Biochemist: A leucine on a helix of our target, an SCP2 domain-containing protein from Alphaproteobacteria, meets both a loop and the framework of the starting nanobody.

The target sequence is: MFDKIVNAVNEDAALVNQGKNLSCTFLIEIDSHANYITIKRGKMKGVVSGKFMMRRWDFAIRASETTWHKFWQPYPEPGYHDIFAMNRFEYCKIEGNIDILLSNIRYVKDLLAKPRLWKRVKAHD

The starting nanobody is: DVQLVESGGGLVQPGGSLRLSCAASGFTIRDYVTGWFRQAPGKEREFIGAILDSEGETFYAVSVKGRFTISRDNSKNTLYLQMNSLRPEDTAVYYCAAHSVDSDLPLSERKYWGQGTLVTVSS

Co-folded model of the target and the binder:
């Protein structure tokens, strides 16, 4: 999944430009599996993944596989469509340098939503 | 000129309540991600909570969830923090912050801070 996100983000010129002032590493944790995403000026420079891996990150979003599965549905149900809604309902935990996250909220939301697009077949109908 | 001015800090006993205000000028508070941070002596600045959009979606740190409530009054261009069930570990300087959603600006130029207001929770 995250390997495909790298291409989807970096090939989206509008998204890269939206994040042009963002450089950070953040963690997406799916149960016990860590995914460390490195951004340099809006481009994804790499993803490092592993079970029970411990690396430095600026902010983290942690949830169960079930929660992420619902989030990545092409048309997710309310409460699962947005990481902050998921946090309000205690489906996920958001922690770390929230200042970086909030300063780049649209970029992060659009990046995380990329997997929804390749499950949607609407555009070729 | 963008300016954020906090008020309402002071000394309060454990279990008490306090309401902080943040008057904004130079921008429309509804159009920004606005929130509260605090910094205790010897610690790094900690996120408390924010209002994330024009519709009023909120997000809170785990340490204050259920005790603190963020609200805003768009007609007064003012952000509020209602703090209930205060504990000695809530003692800190409280900062109001606003984040522009305009990603064309450098990160250091897309956010604004108030000067802070001191809250002391002690018997």
């Amino acid at each position: 999944m995250f390997d495909k996100i790298v291409n989807a983000v970096n090939e989206d010129a509008a998204l890269v430009n939206q994040g042009k002032n963002l450089s950070c590493t953040f963690l997406i944790e799916i149960d016990s599996h860590a995914n460390y995403i490195t951004i340099k000026r809006g481009k994804m420079k790499g993803v490092v993944s592993g079970k029970f891996m411990m690396r430095r990150w600026d902010f983290a979003i942690r949830a169960s596989e079930t929660t992420w599965h619902k989030f990545w549905q092409p048309y997710p149900e309310p409460g699962y469509h947005d990481i902050f809604a998921m946090n309000r309902f205690e489906y996920c935990k958001i922690e770390g340098n929230i200042d970086i996250l909030l300063s780049n909220i649209r970029y992060v939301k659009d990046l995380l939503a990329k997997p929804r697009l390749w499950k949607r077949v609407k555009a070729h109908d | 000129d963008v300016q954020l001015v906090e008020s309402g800090g002071g000394l309060v006993q454990p279990g008490g309540s306090l309401r902080l205000s943040c008057a904004a000028s130079g921008f429309t508070i509804r159009d920004y991600v606005t929130g509260w941070f605090r910094q205790a002596p010897g610690k790094e600045r900690e996120f408390i909570g924010a209002i994330l959009d024009s519709e009023g979606e909120t997000f809170y740190a785990v340490s204050v969830k259920g005790r603190f409530t963020i609200s805003r009054d768009n007609s007064k261009n003012t952000l509020y923090l209602q703090m209930n069930s205060l504990r000695p570990e809530d003692t800190a300087v409280y900062y109001c912050a606003a984040h522009s959603v305009d990603s064309d600006l450098p990160l250091s130029e897309r956010k604004y801070w108030g000067q802070g207001t001191l809250v002391t929770v002690s018997s």

Numbering runs sequentially along each chain, with no antibody scheme. How do the two meet?

Structural biologist: That leucine is target L102, which lies against binder V33 and F47. With target F84, I98 and I105 it makes a hydrophobic patch, bordered by charged and polar residues. Every structure and every effect on binding here is computed by a predictive model, and none is measured.

Biochemist: We begin with A50I in the binder's CDR2, where alanine only grazes target L102. In short, what is the expected effect on binding?

Structural biologist: It is expected to diminish binding greatly. The nanobody no longer settles into a reliable pose, perhaps because a branched side chain needs more room than there is. The starting design remains our baseline, the best so far.

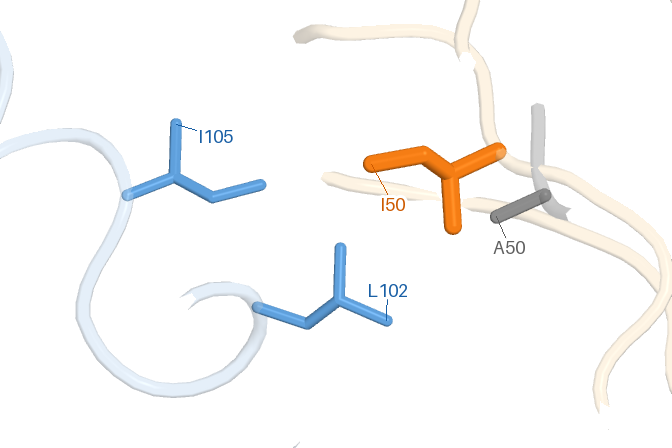
Binder swap A50I, with the old side chain in gray, the new one in orange and target L102 and I105 in blue. Dashes in these pictures mark polar contacts in a single prediction; the description keeps to bonds found in a majority of the models.

Biochemist: Binder K111, in CDR3, forms a salt bridge with target D99. Does K111G raise predicted binding?

Structural biologist: It doesn't; it lowers it sharply, and the placement becomes uncertain. Glycine removes the positive charge and can loosen the loop, either of which could be responsible.

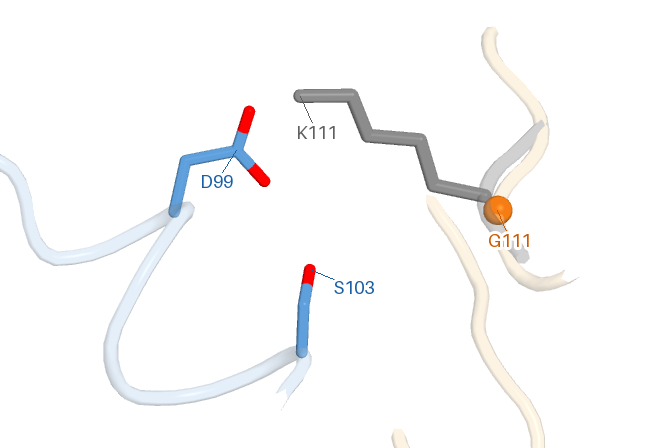
K111G laid onto the earlier design's pose, beside target D99 and S103.

Biochemist: The binder's own S103, in CDR3, rests on target Q18 and hydrogen-bonds to its backbone. Does binding rise after S103D?

Structural biologist: No, it stays about flat in the prediction. Aspartate keeps the packing on target Q18 without the hydrogen bond, suggesting that bond matters little. The baseline keeps serine.

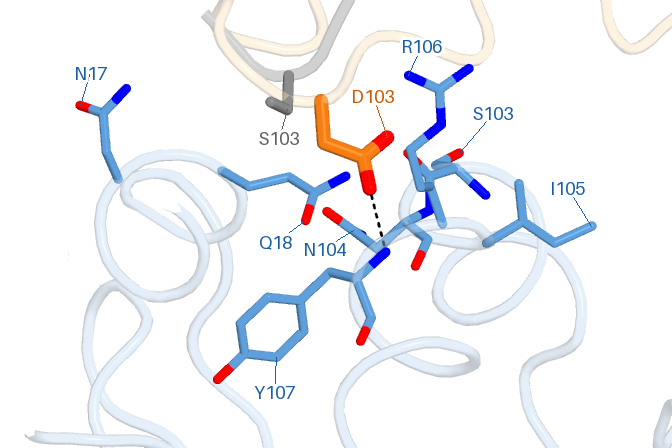
Binder S103D, with target residues including N17, Q18 and R106.

Biochemist: Binder V101, also in CDR3, has no consistent contact with the target. Would V101Q make a stronger or weaker binder?

Structural biologist: Stronger, as modelled. Glutamine hydrogen-bonds to the backbone of target L102. Its longer side chain and amide probably give the loop an anchor that valine cannot offer. V101Q joins the baseline.

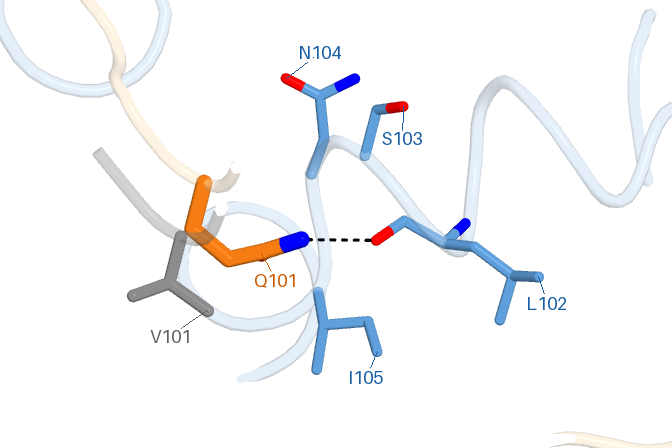
V101Q beside target L102, S103, N104 and I105.

Biochemist: In CDR2, binder F59 lies against target F84, N87, I94 and I98. Does F59Y favour binding or disfavour it?

Structural biologist: It is predicted to disfavour it. Tyrosine keeps those neighbours and adds a hydrogen bond to the backbone of target I94, so the contacts don't explain the loss. Possibly, burying the hydroxyl costs more than the bond returns.

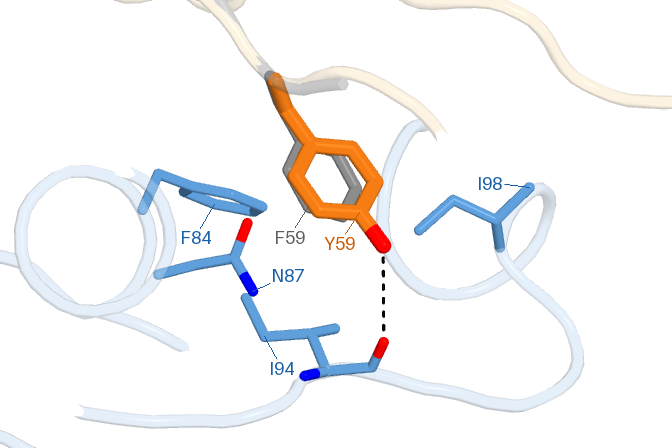
F59Y among target F84, N87, I94 and I98.

Biochemist: Binder E57, in CDR2, pairs with target R88 in the starting model, but in this baseline sits near the like charge of target D82. Does E57F strengthen the binder's hold?

Structural biologist: No, computed binding gets weaker. The ring only brushes target H81, although binder A50 now packs against target L102. A large nonpolar group may be a poor match for this charged edge, even with the repulsion gone. Glutamate stays.

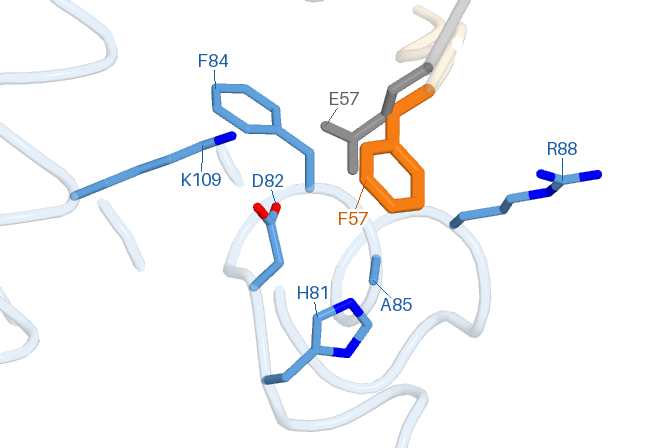
E57F, with target residues including H81, D82 and R88.

Biochemist: Binder I29, in CDR1, makes no lasting target contact. What effect is expected from I29L?

Structural biologist: Essentially none is expected. Leucine doesn't engage the target either, as seems natural for a conservative swap away from the interface. It isn't carried forward.

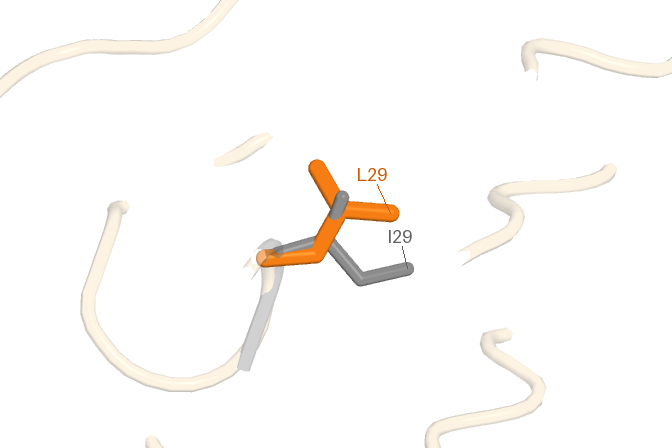
I29L, with no target residue close enough to be drawn.

Biochemist: Binder L52, in CDR2, touches target F84 and I105. Does L52M raise binding?

Structural biologist: It does in the prediction. Methionine lies against target F84 and L102. Meanwhile binder D53 gains a salt bridge to target R106, and binder E57 settles on target F84 and A85, away from D82. The flexible, unbranched chain may let the whole loop seat better. L52M enters the baseline alongside V101Q.

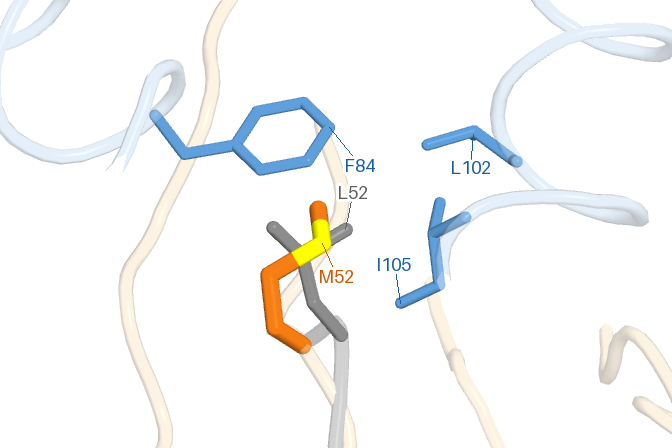
L52M beside target F84, L102 and I105.

Biochemist: Binder Q101 now hydrogen-bonds to the backbone of target L102 and I105 and leans on target R106. Does binding rise after Q101E?

Structural biologist: No, predicted binding falls steeply. Glutamate keeps the bond to target I105 and touches N104, but loses the L102 bond and the R106 packing. Elsewhere, binder E55 gains contact with target H81, while binder R110 and K111 stop packing against target S103 and D99, respectively. Glutamine's amide can donate a hydrogen bond to a backbone carbonyl and a carboxylate cannot, which is the likely difference.

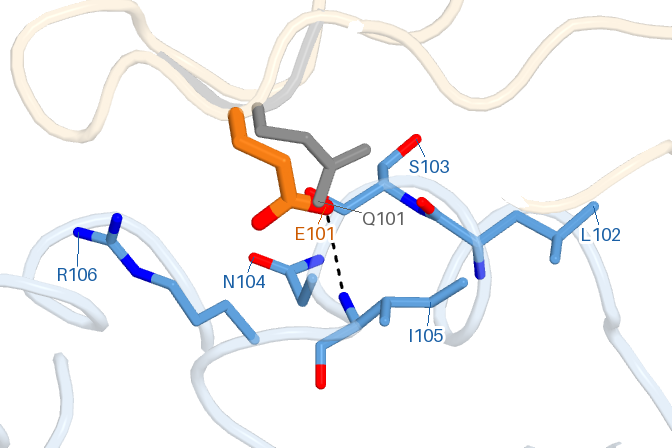
Q101E along the target stretch from L102 to R106.

Biochemist: Binder V33, in CDR1, sits against target L102 and I105. With V33W, would you call the binder stronger or weaker?

Structural biologist: Much weaker, by prediction. No trustworthy pose emerges, so I can't describe new contacts. Tryptophan is probably too bulky for a spot that valine already fills.

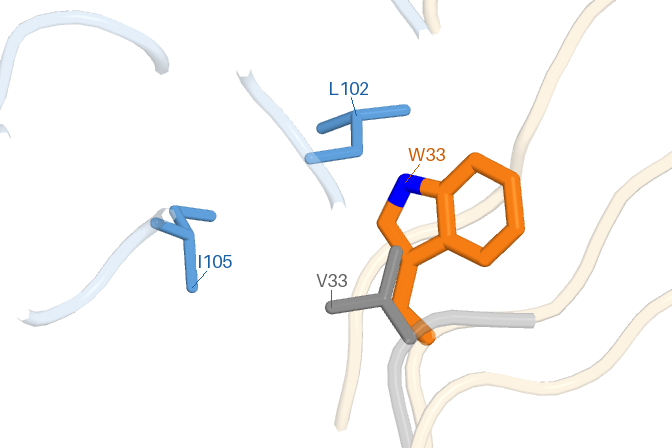
V33W beside target L102 and I105.

Biochemist: Binder H99, in CDR3, contacts target L102 and S103. Does H99F favour binding or disfavour it?

Structural biologist: It favours it in the model. Phenylalanine packs against target D99 and L102, and a nonpolar ring plausibly suits that leucine better than the polar imidazole does. The baseline now carries H99F too.

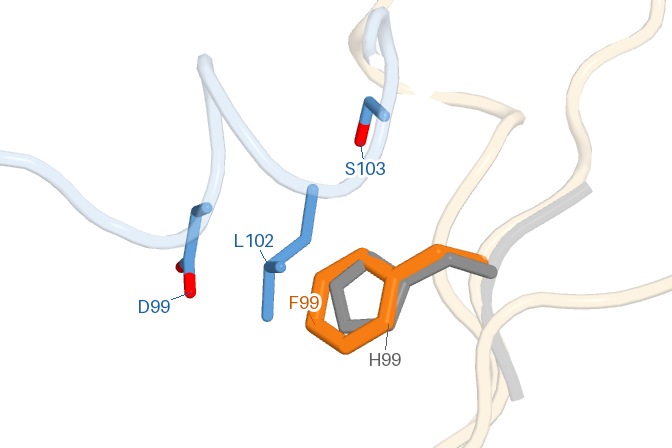
Binder H99F beside target D99, L102 and S103.

Biochemist: In this baseline, binder E57 lies along target F84, A85 and R88, with a salt bridge to the arginine. Does E57S strengthen the hold?

Structural biologist: No, modelled binding weakens. Serine makes no persistent target contact and is probably too short to reach. Neither it nor phenylalanine seems to engage this edge as glutamate can.

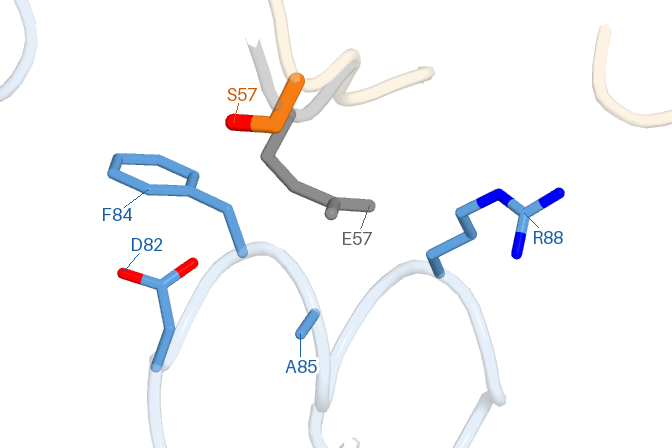
E57S near target D82, F84, A85 and R88.

Biochemist: Its CDR2 neighbour, binder T58, just skims target F84 and R88. What should we expect from T58E?

Structural biologist: No real effect on binding is expected. The new glutamate skims the same residues, while binder E57 loses its packing on target F84 and R88 and its salt bridge. That cautions against treating the bridge as essential. Threonine stays.

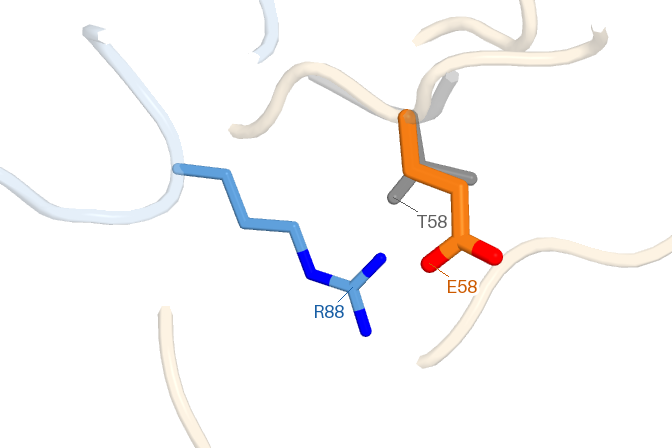
T58E near target R88.

Biochemist: Binder R110, in CDR3, rests on target S103, hydrogen-bonding to its backbone and to target N104. Does R110W raise binding?

Structural biologist: It doesn't; predicted binding drops a long way, and the complex has no dependable arrangement. A rigid indole probably cannot reproduce arginine's reach and hydrogen bonding, and its bulk may crowd the site.

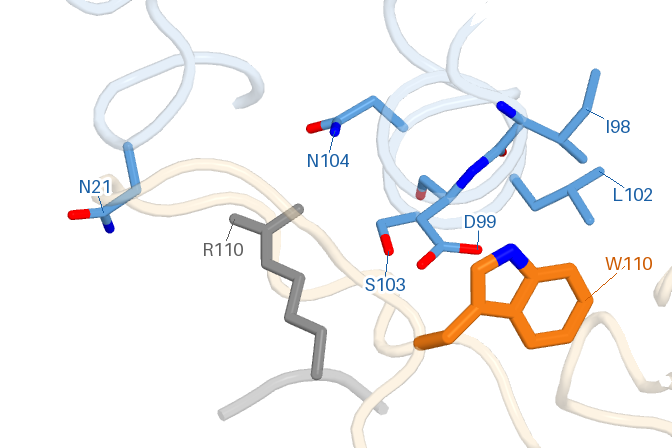
R110W laid onto the earlier design's pose, with target residues including D99, S103 and N104.

Biochemist: Binder L105, in CDR3, makes only glancing contact with target N21. Does binding rise after L105K?

Structural biologist: No, it is computed to stay level. Lysine is just as marginal against target N21, so this position appears to tolerate quite different chemistry. The baseline is unchanged.

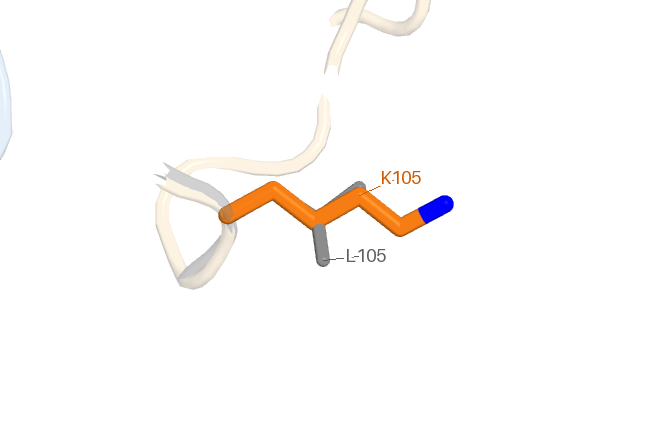
Binder L105K, with no target residue near enough to be drawn.

Biochemist: Next to it, binder D104 forms a salt bridge with target K20. Would D104L give a stronger or weaker binder?

Structural biologist: A far weaker one, the prediction says. Leucine hardly reaches target K20 and N21. Target R106 also loses its salt bridge with binder D53 and its packing with binder Q101. Removing the charge pair may therefore unsettle more than its own corner.

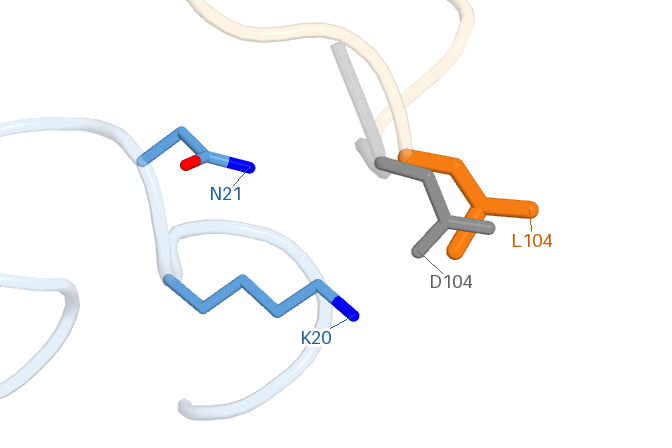
D104L beside target K20 and N21.

Biochemist: Another trial replaces that same aspartate, the partner of target K20, with alanine. Does D104A favour binding or disfavour it?

Structural biologist: It disfavours predicted binding, though less severely than leucine. Alanine only brushes target K20 and N21. Binder Q101 again comes off target R106, while binder A50 gains packing on target L102. Both swaps remove the negative charge, which points to the salt bridge, and leucine's bulk may add a penalty.

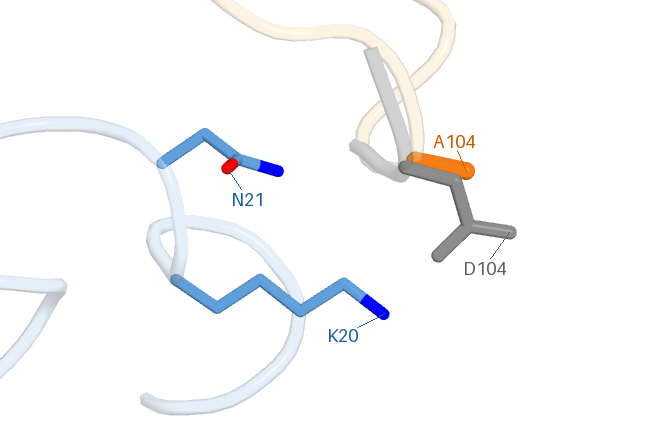
D104A beside target K20 and N21.

Biochemist: Back to binder R110, with its hydrogen bonds to target S103 and N104. Does R110S strengthen the binder's grip?

Structural biologist: No, binding is predicted to weaken. Serine finds no stable target contact, and binder F99 and K111 lose their packing on target D99, though binder A50 picks up target L102. The loss is milder than with tryptophan, consistent with serine giving up the hydrogen bonds without adding bulk.

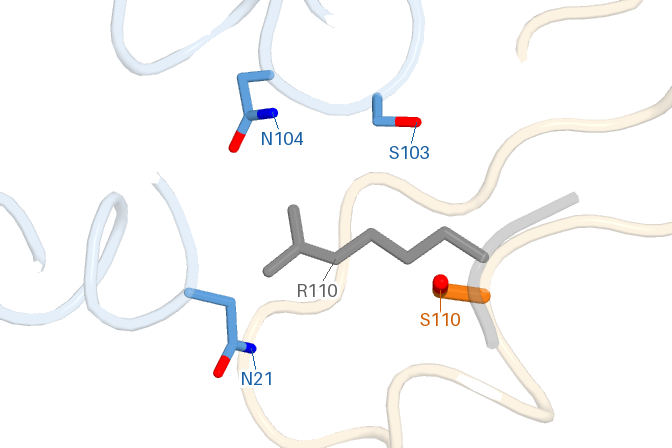
R110S near target N21, S103 and N104.

Biochemist: Which design comes out best overall?

Structural biologist: The one carrying V101Q, L52M and H99F. It is predicted to bind far better than the start, and its interface is modelled with confidence.

Its sequence is: DVQLVESGGGLVQPGGSLRLSCAASGFTIRDYVTGWFRQAPGKEREFIGAIMDSEGETFYAVSVKGRFTISRDNSKNTLYLQMNSLRPEDTAVYYCAAFSQDSDLPLSERKYWGQGTLVTVSS

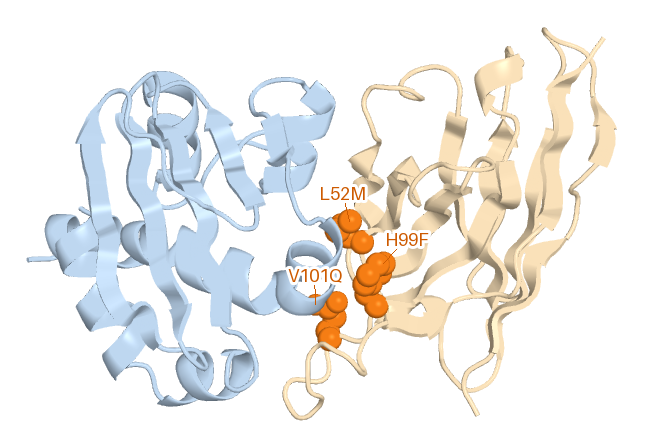
The whole final complex, with the target in pale blue, the binder in pale orange and the side chains changed by L52M, H99F and V101Q as orange spheres.

Biochemist: So what does this target want from a binder?

Structural biologist: The predictions favour closely fitted nonpolar side chains over target F84, I98, L102 and I105. On the binder, that means small residues at V33 and A50, a flexible M52, and plain aromatic rings at F59 and F99. Framework F47 packs there too, though no trial tests it.

Around that patch they favour matched polar partners. Binder Q101 offers a neutral amide to the backbone of target L102 and I105, and binder R110 reaches target S103 and N104. Binder D104 pairs with target K20, and binder K111 with target D99. Glutamate is preferred at binder position 57, although its bridge to target R88 looks dispensable.

They argue against extra bulk at binder positions 33 and 50, a hydroxyl on the ring at 59, a negative charge at 101, and stripping the charged side chains from 57, 104, 110 or 111. The swaps tried at binder positions 29, 58, 103 and 105 make little predicted difference.